# Shaping a minibinder against a ChsH2 OB-fold domain

A phenylalanine on a β-strand, just beyond a pair of prolines, offers its ring to a binder. It belongs to our target, a ChsH2 C-terminal OB-fold domain-containing protein from Pseudomonadota.

Target sequence: MKIIKRTDSHIRDTPGGMVLVATQAGGQPAQFPPIEFVHHDQPIEEIELGPTGSLYSFTVVHPGKDKPAYALAMVDFEPGVRAFGRLLFDGSPPAIESRVRVVPFALPDGTPDYAFQEQ

Starting binder, 93 residues: MSEEEFEELVEIVAKELLKNGKFYKRAIPDADFSNPFVKYFFKQVARNSLRNLKLFFGDRLKKIVNEAVKKVEKSGDPGIDFLDVLAEVAEEH

Here is the predicted structure of the unmutated complex.
Amino acid sequence: MKIIKRTDSHIRDTPGGMVLVATQAGGQPAQFPPIEFVHHDQPIEEIELGPTGSLYSFTVVHPGKDKPAYALAMVDFEPGVRAFGRLLFDGSPPAIESRVRVVPFALPDGTPDYAFQEQ
Amino acid sequence: MSEEEFEELVEIVAKELLKNGKFYKRAIPDADFSNPFVKYFFKQVARNSLRNLKLFFGDRLKKIVNEAVKKVEKSGDPGIDFLDVLAEVAEEH
Repeated sequence: MKIIKRTDSHIRDTPGGMVLVATQAGGQPAQFPPIEFVHHDQPIEEIELGPTGSLYSFTVVHPGKDKPAYALAMVDFEPGVRAFGRLLFDGSPPAIESRVRVVPFALPDGTPDYAFQEQ
Repeated sequence: MSEEEFEELVEIVAKELLKNGKFYKRAIPDADFSNPFVKYFFKQVARNSLRNLKLFFGDRLKKIVNEAVKKVEKSGDPGIDFLDVLAEVAEEH
């Protein structure tokens, strides 16, 4: 069987701001991260998430070894897709169900990626 | 393949994604499965990655996943990506 691993980006800059890119295969719910494995003829639809979503939940990670704490969030988007990422805020954490925005947040090696930021 | 068997593979792949996942490990360094939030996330990613492979390979998926895990273990490459290896093994079947 011919399997193709997709290499398409999960983030996209738009005039309205940065969005995430979810995918949907026929009859299945849209998903993020986007679908990794397809067969040659499988149609895939791309669906933009954002640039804002609703904060569903978060947690704080304490890495140890003098590394700073950081937050992780689950964020709900309108087409019924929940995405996971870093949560950025100043001071107190944002309220559950408040709006957060998708923002650029590079990985340590400089690779472009995303985070969620309180509005 | 039963739902129980699939969820066992999801658990295996979630652990591999935490250790050897190209994008996810680098985004959340030093996270581990003692945090239920992190565990939930990586299981979600694993399930999403395996869904089509389960459709394509059925009961053979278990062998494919186990071969990929062993191949990653033998590699010694610190930059290895588990999903790249999984795709390679799946192509061989």

Every structure and every change in binding here is computed; nothing is measured.

At the start, binder helices 2 and 4 flank that ring, target Phe37, while a binder loop reaches toward target Tyr70 and Leu107. Each round mutates the template, the best binder so far. Residues belong to the binder unless labelled as the target's.

## Round 1: F37W/N48V/E91L

A first look at F37W/N48V/E91L predicts that it hurts binding. On helix 2, Trp37 keeps most of the phenylalanine's contacts but loses target Phe84, and Val48 drops a backbone hydrogen bond to target Gln31. On helix 4, Leu91 trades a bond to the backbone of target Ile3 for packing. Any of these losses could contribute.

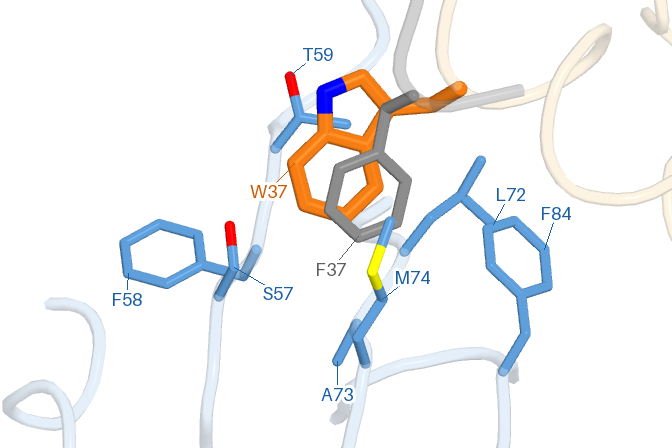
F37W beside target Thr59, Met74 and Phe84, with the old side chain gray, the new one orange and target residues blue. Here and below, any dashes link polar atoms that lie close in one sampled model; the description keeps to bonds found in a majority of the models.

## Round 2: F37H/F56E/L83S

Binding under F37H/F56E/L83S is predicted to improve. His37 still packs against target Thr59 and Met74 and adds a hydrogen bond to target Ser57. On helix 4, Ser83 swaps packing for a bond to target Glu36, while Glu56 on helix 2 retains only target Ile3 among its partners. Polar groups may suit these partly polar surroundings, though no single mutation can be credited. This design becomes the template.

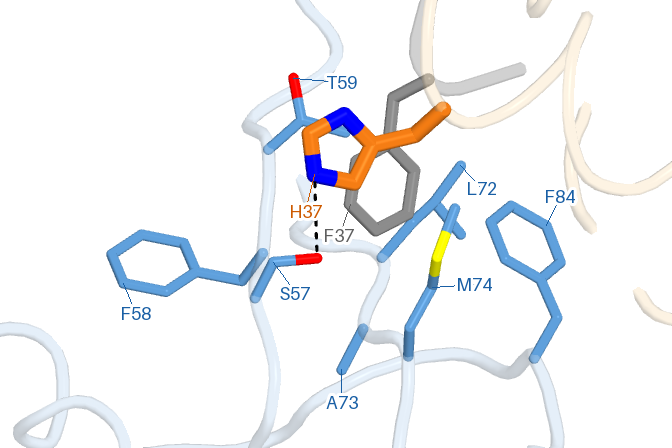
F37H among target Ser57, Thr59, Met74 and Phe84.

## Round 3: Y40W/K71R

Engineered into the template, Y40W/K71R is expected to preserve binding. Trp40 on helix 2 keeps target Met74 and also reaches target Arg82, with no evident benefit. Position 71 on helix 3 has no lasting target contact either way. The template stays.

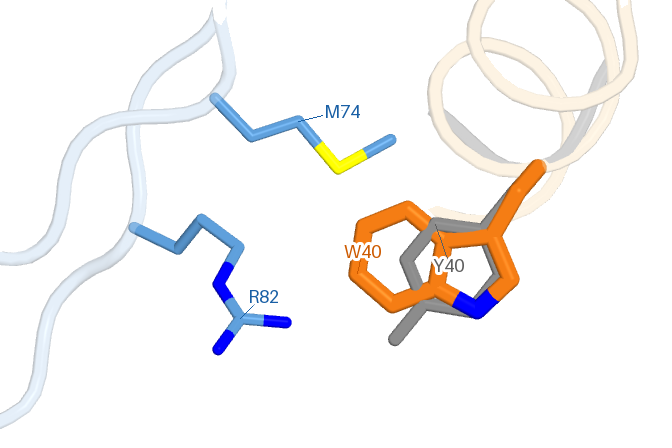
Y40W with target Met74 and Arg82.

## Round 4: R26N/L86F/A87S

R26N/L86F/A87S is modelled as strongly unfavorable. Asn26 in the loop still meets target Leu107, and Phe86 on helix 4 still meets target Phe37. Ser87, however, only grazes target Lys5 and Phe37, where alanine packed, and Ile28 loses hold of target Tyr70. A hydroxyl may be unwelcome beside the target's ring.

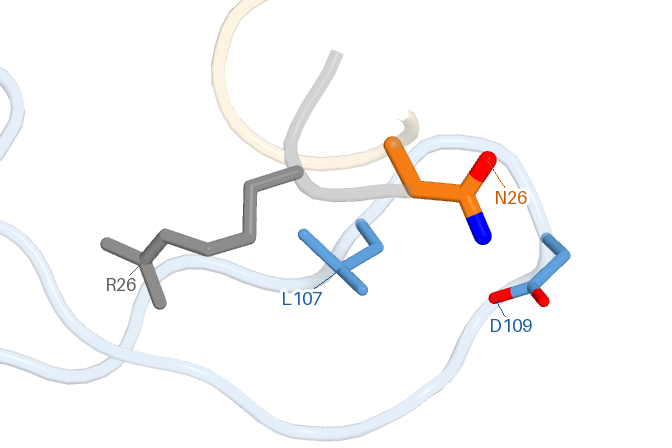
R26N near target Leu107 and Asp109, with the old binder laid onto the new pose.

## Round 5: F57Y/S83L/A90L

On a quick pass, F57Y/S83L/A90L seems neutral for predicted binding. On helix 4, Leu83 gives up the bond to target Glu36 and joins Leu90 against target Phe37. Tyr57 on helix 2 leaves target Met1 and merely brushes target Ile3. The added packing may be offset by lost hydrogen bonds, including those from Asn52 to target Gln28 and Gln42. Nothing is carried forward.

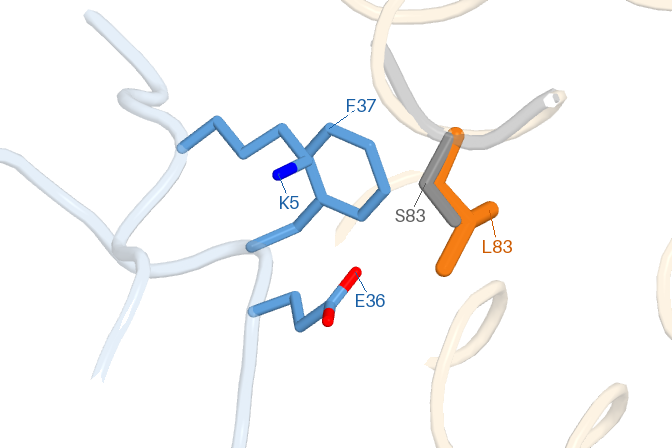
S83L near target Lys5, Glu36 and Phe37.

## Round 6: K25W/L53Y/S83Y

Computed binding under K25W/L53Y/S83Y is severely impaired. Loop position 25 remains clear of the target. Tyr53 on helix 2 keeps leucine's partners, target Ile3 and Phe37, while Tyr83 replaces the bond to target Glu36 with packing there and on target Phe37. Two more rings may crowd this spot.

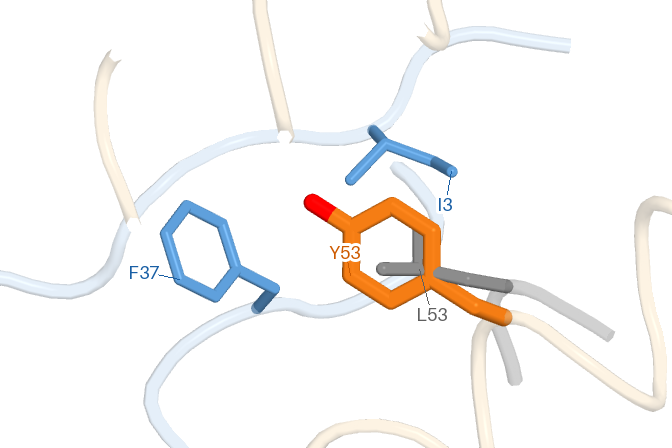
L53Y against target Ile3 and Phe37.

## Round 7: N52L/E91N

Built into the template, N52L/E91N is predicted to tighten binding. Leu52 on helix 2 surrenders hydrogen bonds to target Gln28, Gln42 and the Phe37 backbone, and instead packs along target Phe37, Val38 and His39. Glu91 scarcely reached the target, but Asn91 packs on target Lys2 and Ile3 and bonds to the latter's backbone.

In the loop, Phe23 gains target Pro34 and Ile35, and Tyr24 bonds to the backbone of target Phe84. Burying nonpolar surface plausibly repays the lost bonds, although the two mutations are not separated. Both enter the template.

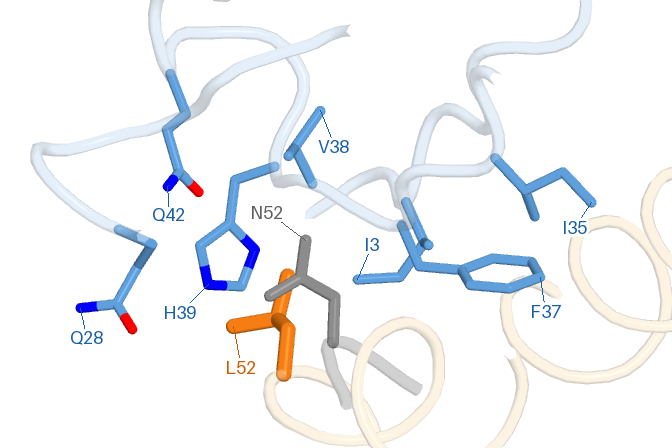
N52L beside target Gln28, Phe37, Val38, His39 and Gln42.

## Round 8: Y40W/S49A/A87L

Y40W/S49A/A87L is predicted to be highly unfavorable. Trp40 again adds target Arg82, while Ala49 on helix 2 cannot keep serine's bond to the backbone of target Ile35. Leu87 extends from target Phe37 to target Ile3, Ile4 and Lys5, yet Phe23 loses target Pro33 through Ile35. A local gain may come at a distant cost.

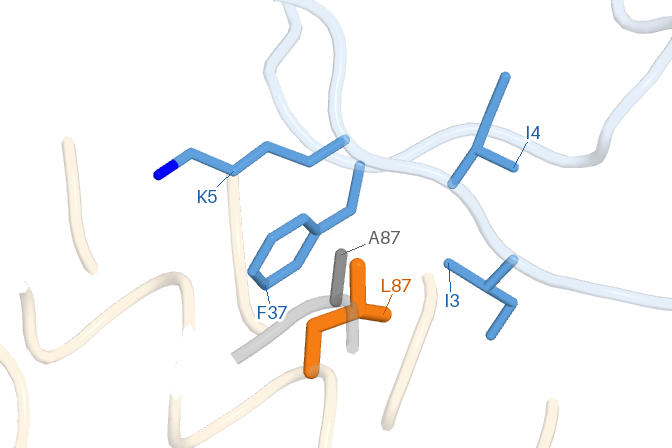
A87L among target Ile3, Ile4, Lys5 and Phe37.

## Round 9: R26K/A87L

A quick check of R26K/A87L suggests weaker predicted binding. Lys26 keeps arginine's packing on target Leu107 and its salt bridge to target Asp109. Leu87 spreads as before, and Phe23 loses target Pro34 and Ile35. The recurring leucine is the likelier suspect.

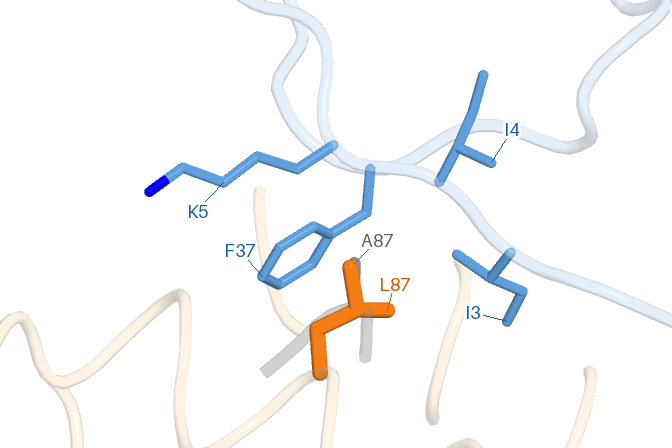
A87L next to target Ile3, Lys5 and Phe37.

## Round 10: Y40W/A87L

Under Y40W/A87L, modelled binding is impaired. Both larger side chains repeat their extra contacts, but Phe23 loosens again and Tyr24 loses its bond to target Phe84. Since Trp40 was tolerated in round 3, on an earlier template, suspicion falls on Leu87, which may prop helix 4 out of position.

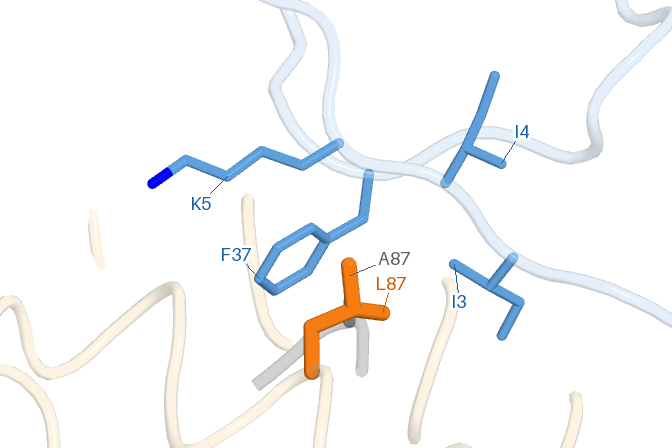
A87L with target Ile3, Ile4, Lys5 and Phe37.

## Round 11: E4K/R51V/K63E

Introduced into the template, E4K/R51V/K63E leaves predicted binding about the same. The charge reversals on helices 1 and 3 lie outside the interface. Val51 on helix 2 hardly reaches target Gln28, where arginine packed, so that contact appears dispensable. The template is unchanged.

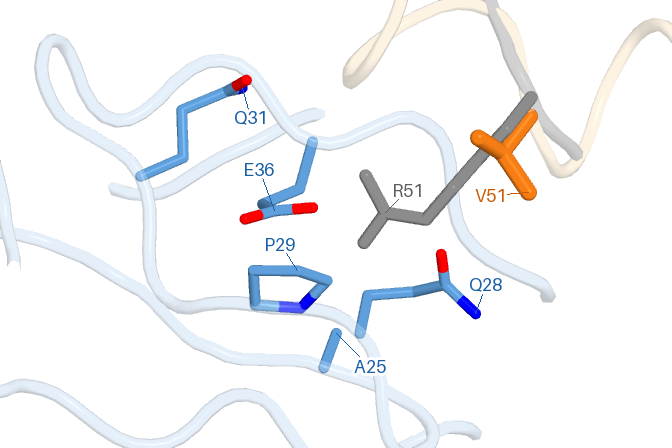
R51V near target Gln28, Pro29 and Gln31.

## Round 12: R26K/K43R

R26K/K43R is computed to be very unfavorable. Lys26 retains the salt bridge, and position 43 on helix 2 makes no steady target contact before or after. Phe23 slips from target Pro34 and Ile35, and Val38 from target Phe84, but the mutated residues' own contacts do not explain the drop.

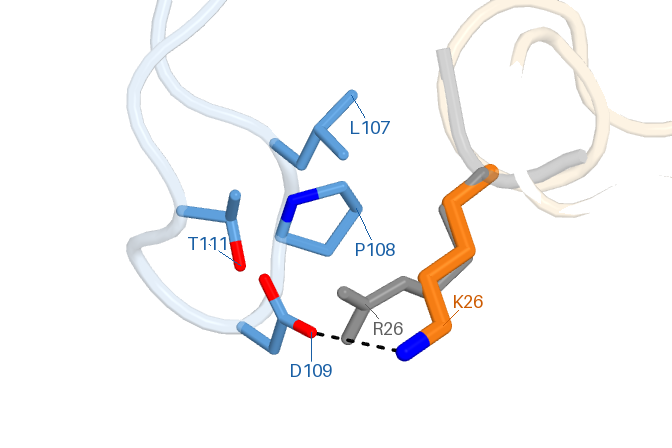
R26K near target Leu107 and Asp109.

## Round 13: S49A/L55I

At first pass, S49A/L55I seems to hurt predicted binding badly. Ala49 keeps target Phe37 but loses the bond to target Ile35, and Phe23 again loosens. Position 55 on helix 2 stays off the target. Isoleucine's β-branch might strain the helix, though the contacts cannot show this.

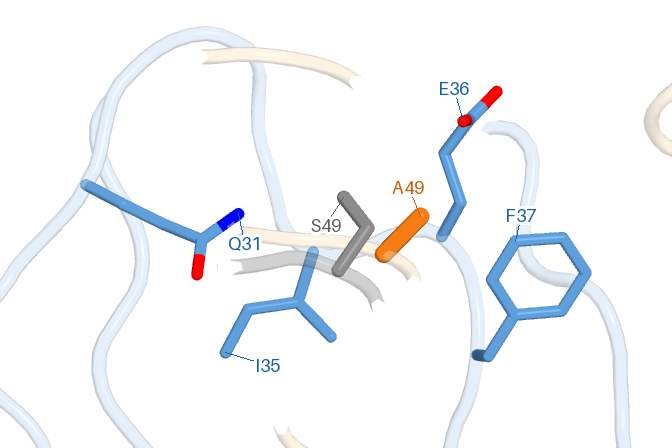
S49A beside target Ile35, Glu36 and Phe37.

## Round 14: E56Y/N91E

Binding under E56Y/N91E is expected to weaken. Tyr56 exchanges target Met1 for packing on target Ile3, Val38 and His39, with hydrogen bonds to target His39 and Gln42. Glu91, though, loses asparagine's packing and backbone bond, and Phe23 leaves target Pro33 through Ile35. These losses apparently outweigh the tyrosine's gains.

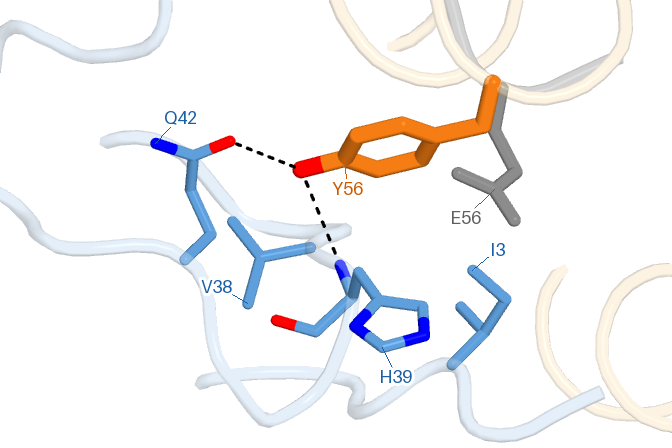
E56Y near target Ile3, Val38, His39 and Gln42, with the old binder laid onto the new pose.

## Round 15: Y24I/P29I

Placed in the template's loop, Y24I/P29I sharply loosens modelled binding. Tyr24 packed on target Pro33 and Phe84 and bonded to target Tyr114 and the Phe84 backbone; isoleucine does none of this. Ile29 keeps proline's backbone bond to target Tyr70 and adds packing there. Losing the tyrosine's ring and hydroxyl is the likelier cause.

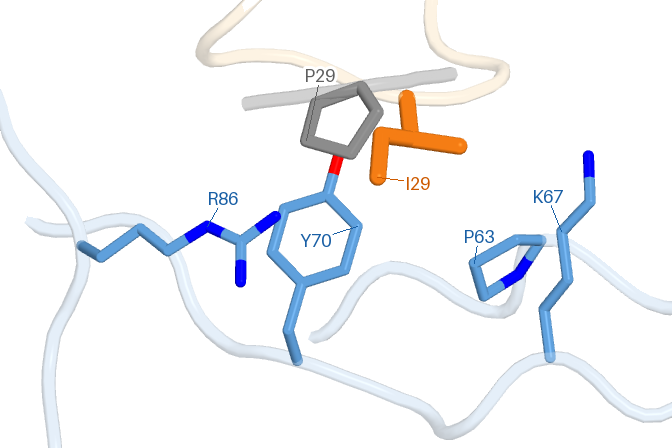
P29I near target Pro63, Lys67, Tyr70 and Arg86.

## Round 16: R26K/S49A/K74E

R26K/S49A/K74E is predicted to be neutral, and the template stays. Lys26 keeps its contacts, Ala49 again loses the bond to target Ile35, and position 74 on helix 3 lies off the interface. This time Phe23 holds. Neither Lys26 nor Ala49 therefore seems necessarily harmful, which shifts suspicion in rounds 12 and 13 toward K43R and L55I, or toward the combinations.

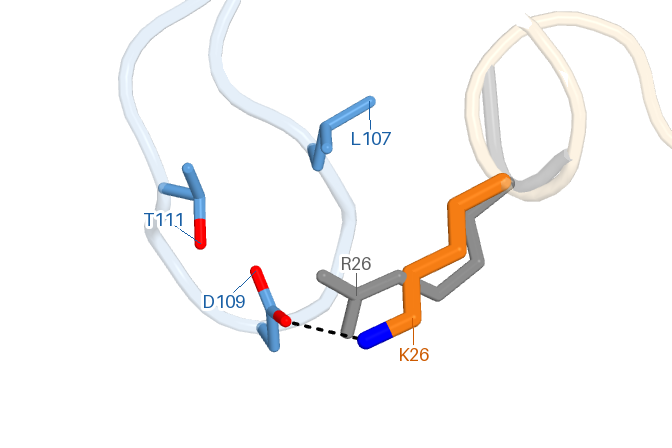
R26K with target Leu107, Asp109 and Thr111.

## Round 17: I28Q/P29Y

A quick look at I28Q/P29Y points to a large predicted loss of binding. Ile28 packed on target Tyr70 and Leu72, whereas Gln28 makes no stable contact. Both positions lose their backbone bonds to target Tyr70, and Tyr24 loses its hydrogen bonds too. The loop probably depends on a nonpolar anchor, proline's rigidity, or both.

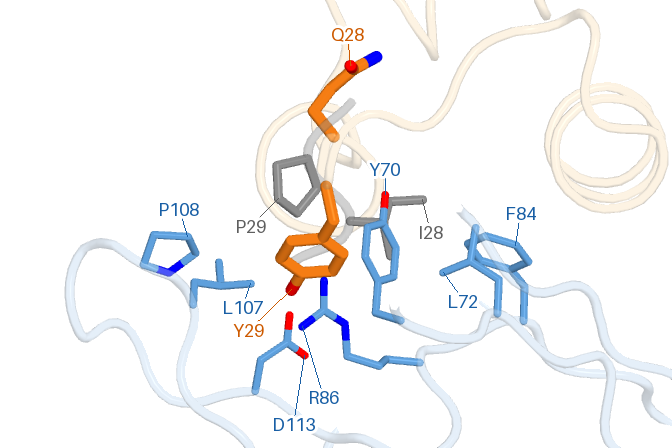
I28Q/P29Y near target Tyr70, Leu72, Phe84 and Arg86.

## Round 18: N35D/H37L

With N35D/H37L, predicted binding is greatly impaired. Asp35, in the loop before helix 2, keeps asparagine's bond to target Thr59. Leu37 leaves that threonine for target Ser57 and Phe58, retaining target Met74 and Phe84. A partly buried charge or the loss of histidine's polar ring could be responsible; the contacts do not decide.

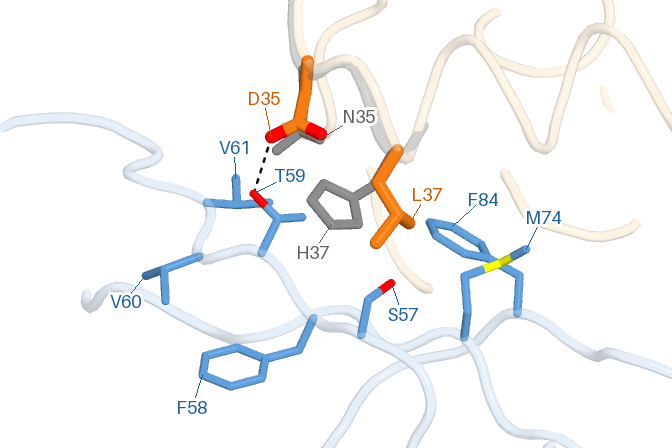
N35D/H37L near target Ser57, Thr59, Met74 and Phe84.

## What this target wants

The best design comes from round 7 and carries F37H/N52L/F56E/L83S/E91N. It is predicted to bind far better than the start, with a confidently modelled interface.

Final binder: MSEEEFEELVEIVAKELLKNGKFYKRAIPDADFSNPHVKYFFKQVARNSLRLLKLEFGDRLKKIVNEAVKKVEKSGDPGIDFSDVLAEVANEH

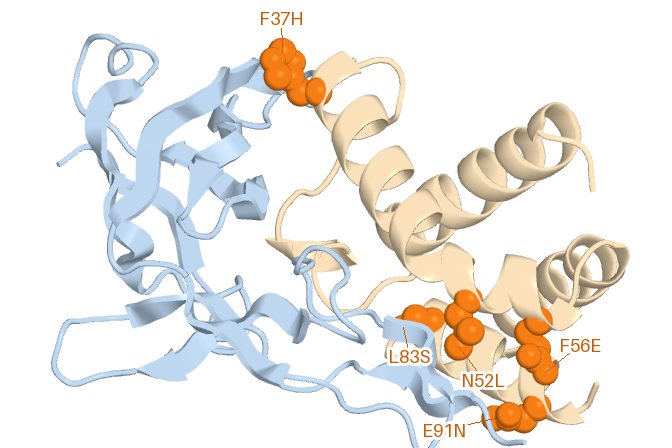
The final complex, with the target pale blue, the binder pale orange and side chains that differ from the start as orange spheres.

The predictions favor surrounding target Phe37 with aliphatic side chains: Leu52, Leu53, Leu86 and a small Ala87. Nearby, they favor a short amide at 91 that can bond to the backbone of target Ile3. Against target Thr59 and Met74, they favor neutral, polar Asn35 and His37.

The loop appears to supply the other main grip. Phe23 lies along target Pro33 through Ile35 and loosens in many weaker designs. Tyr24 provides both a ring and hydrogen bonds, Ile28 and Pro29 hold target Tyr70, and a positive charge at 26 pairs with target Asp109.

The models disfavor designs with leucine or serine at 87, tyrosines at both 53 and 83, or replacements of the loop's anchors. These preferences come from grouped mutations, but they share a lesson: added contacts at one position are a poor bargain when the rest of the interface loosens.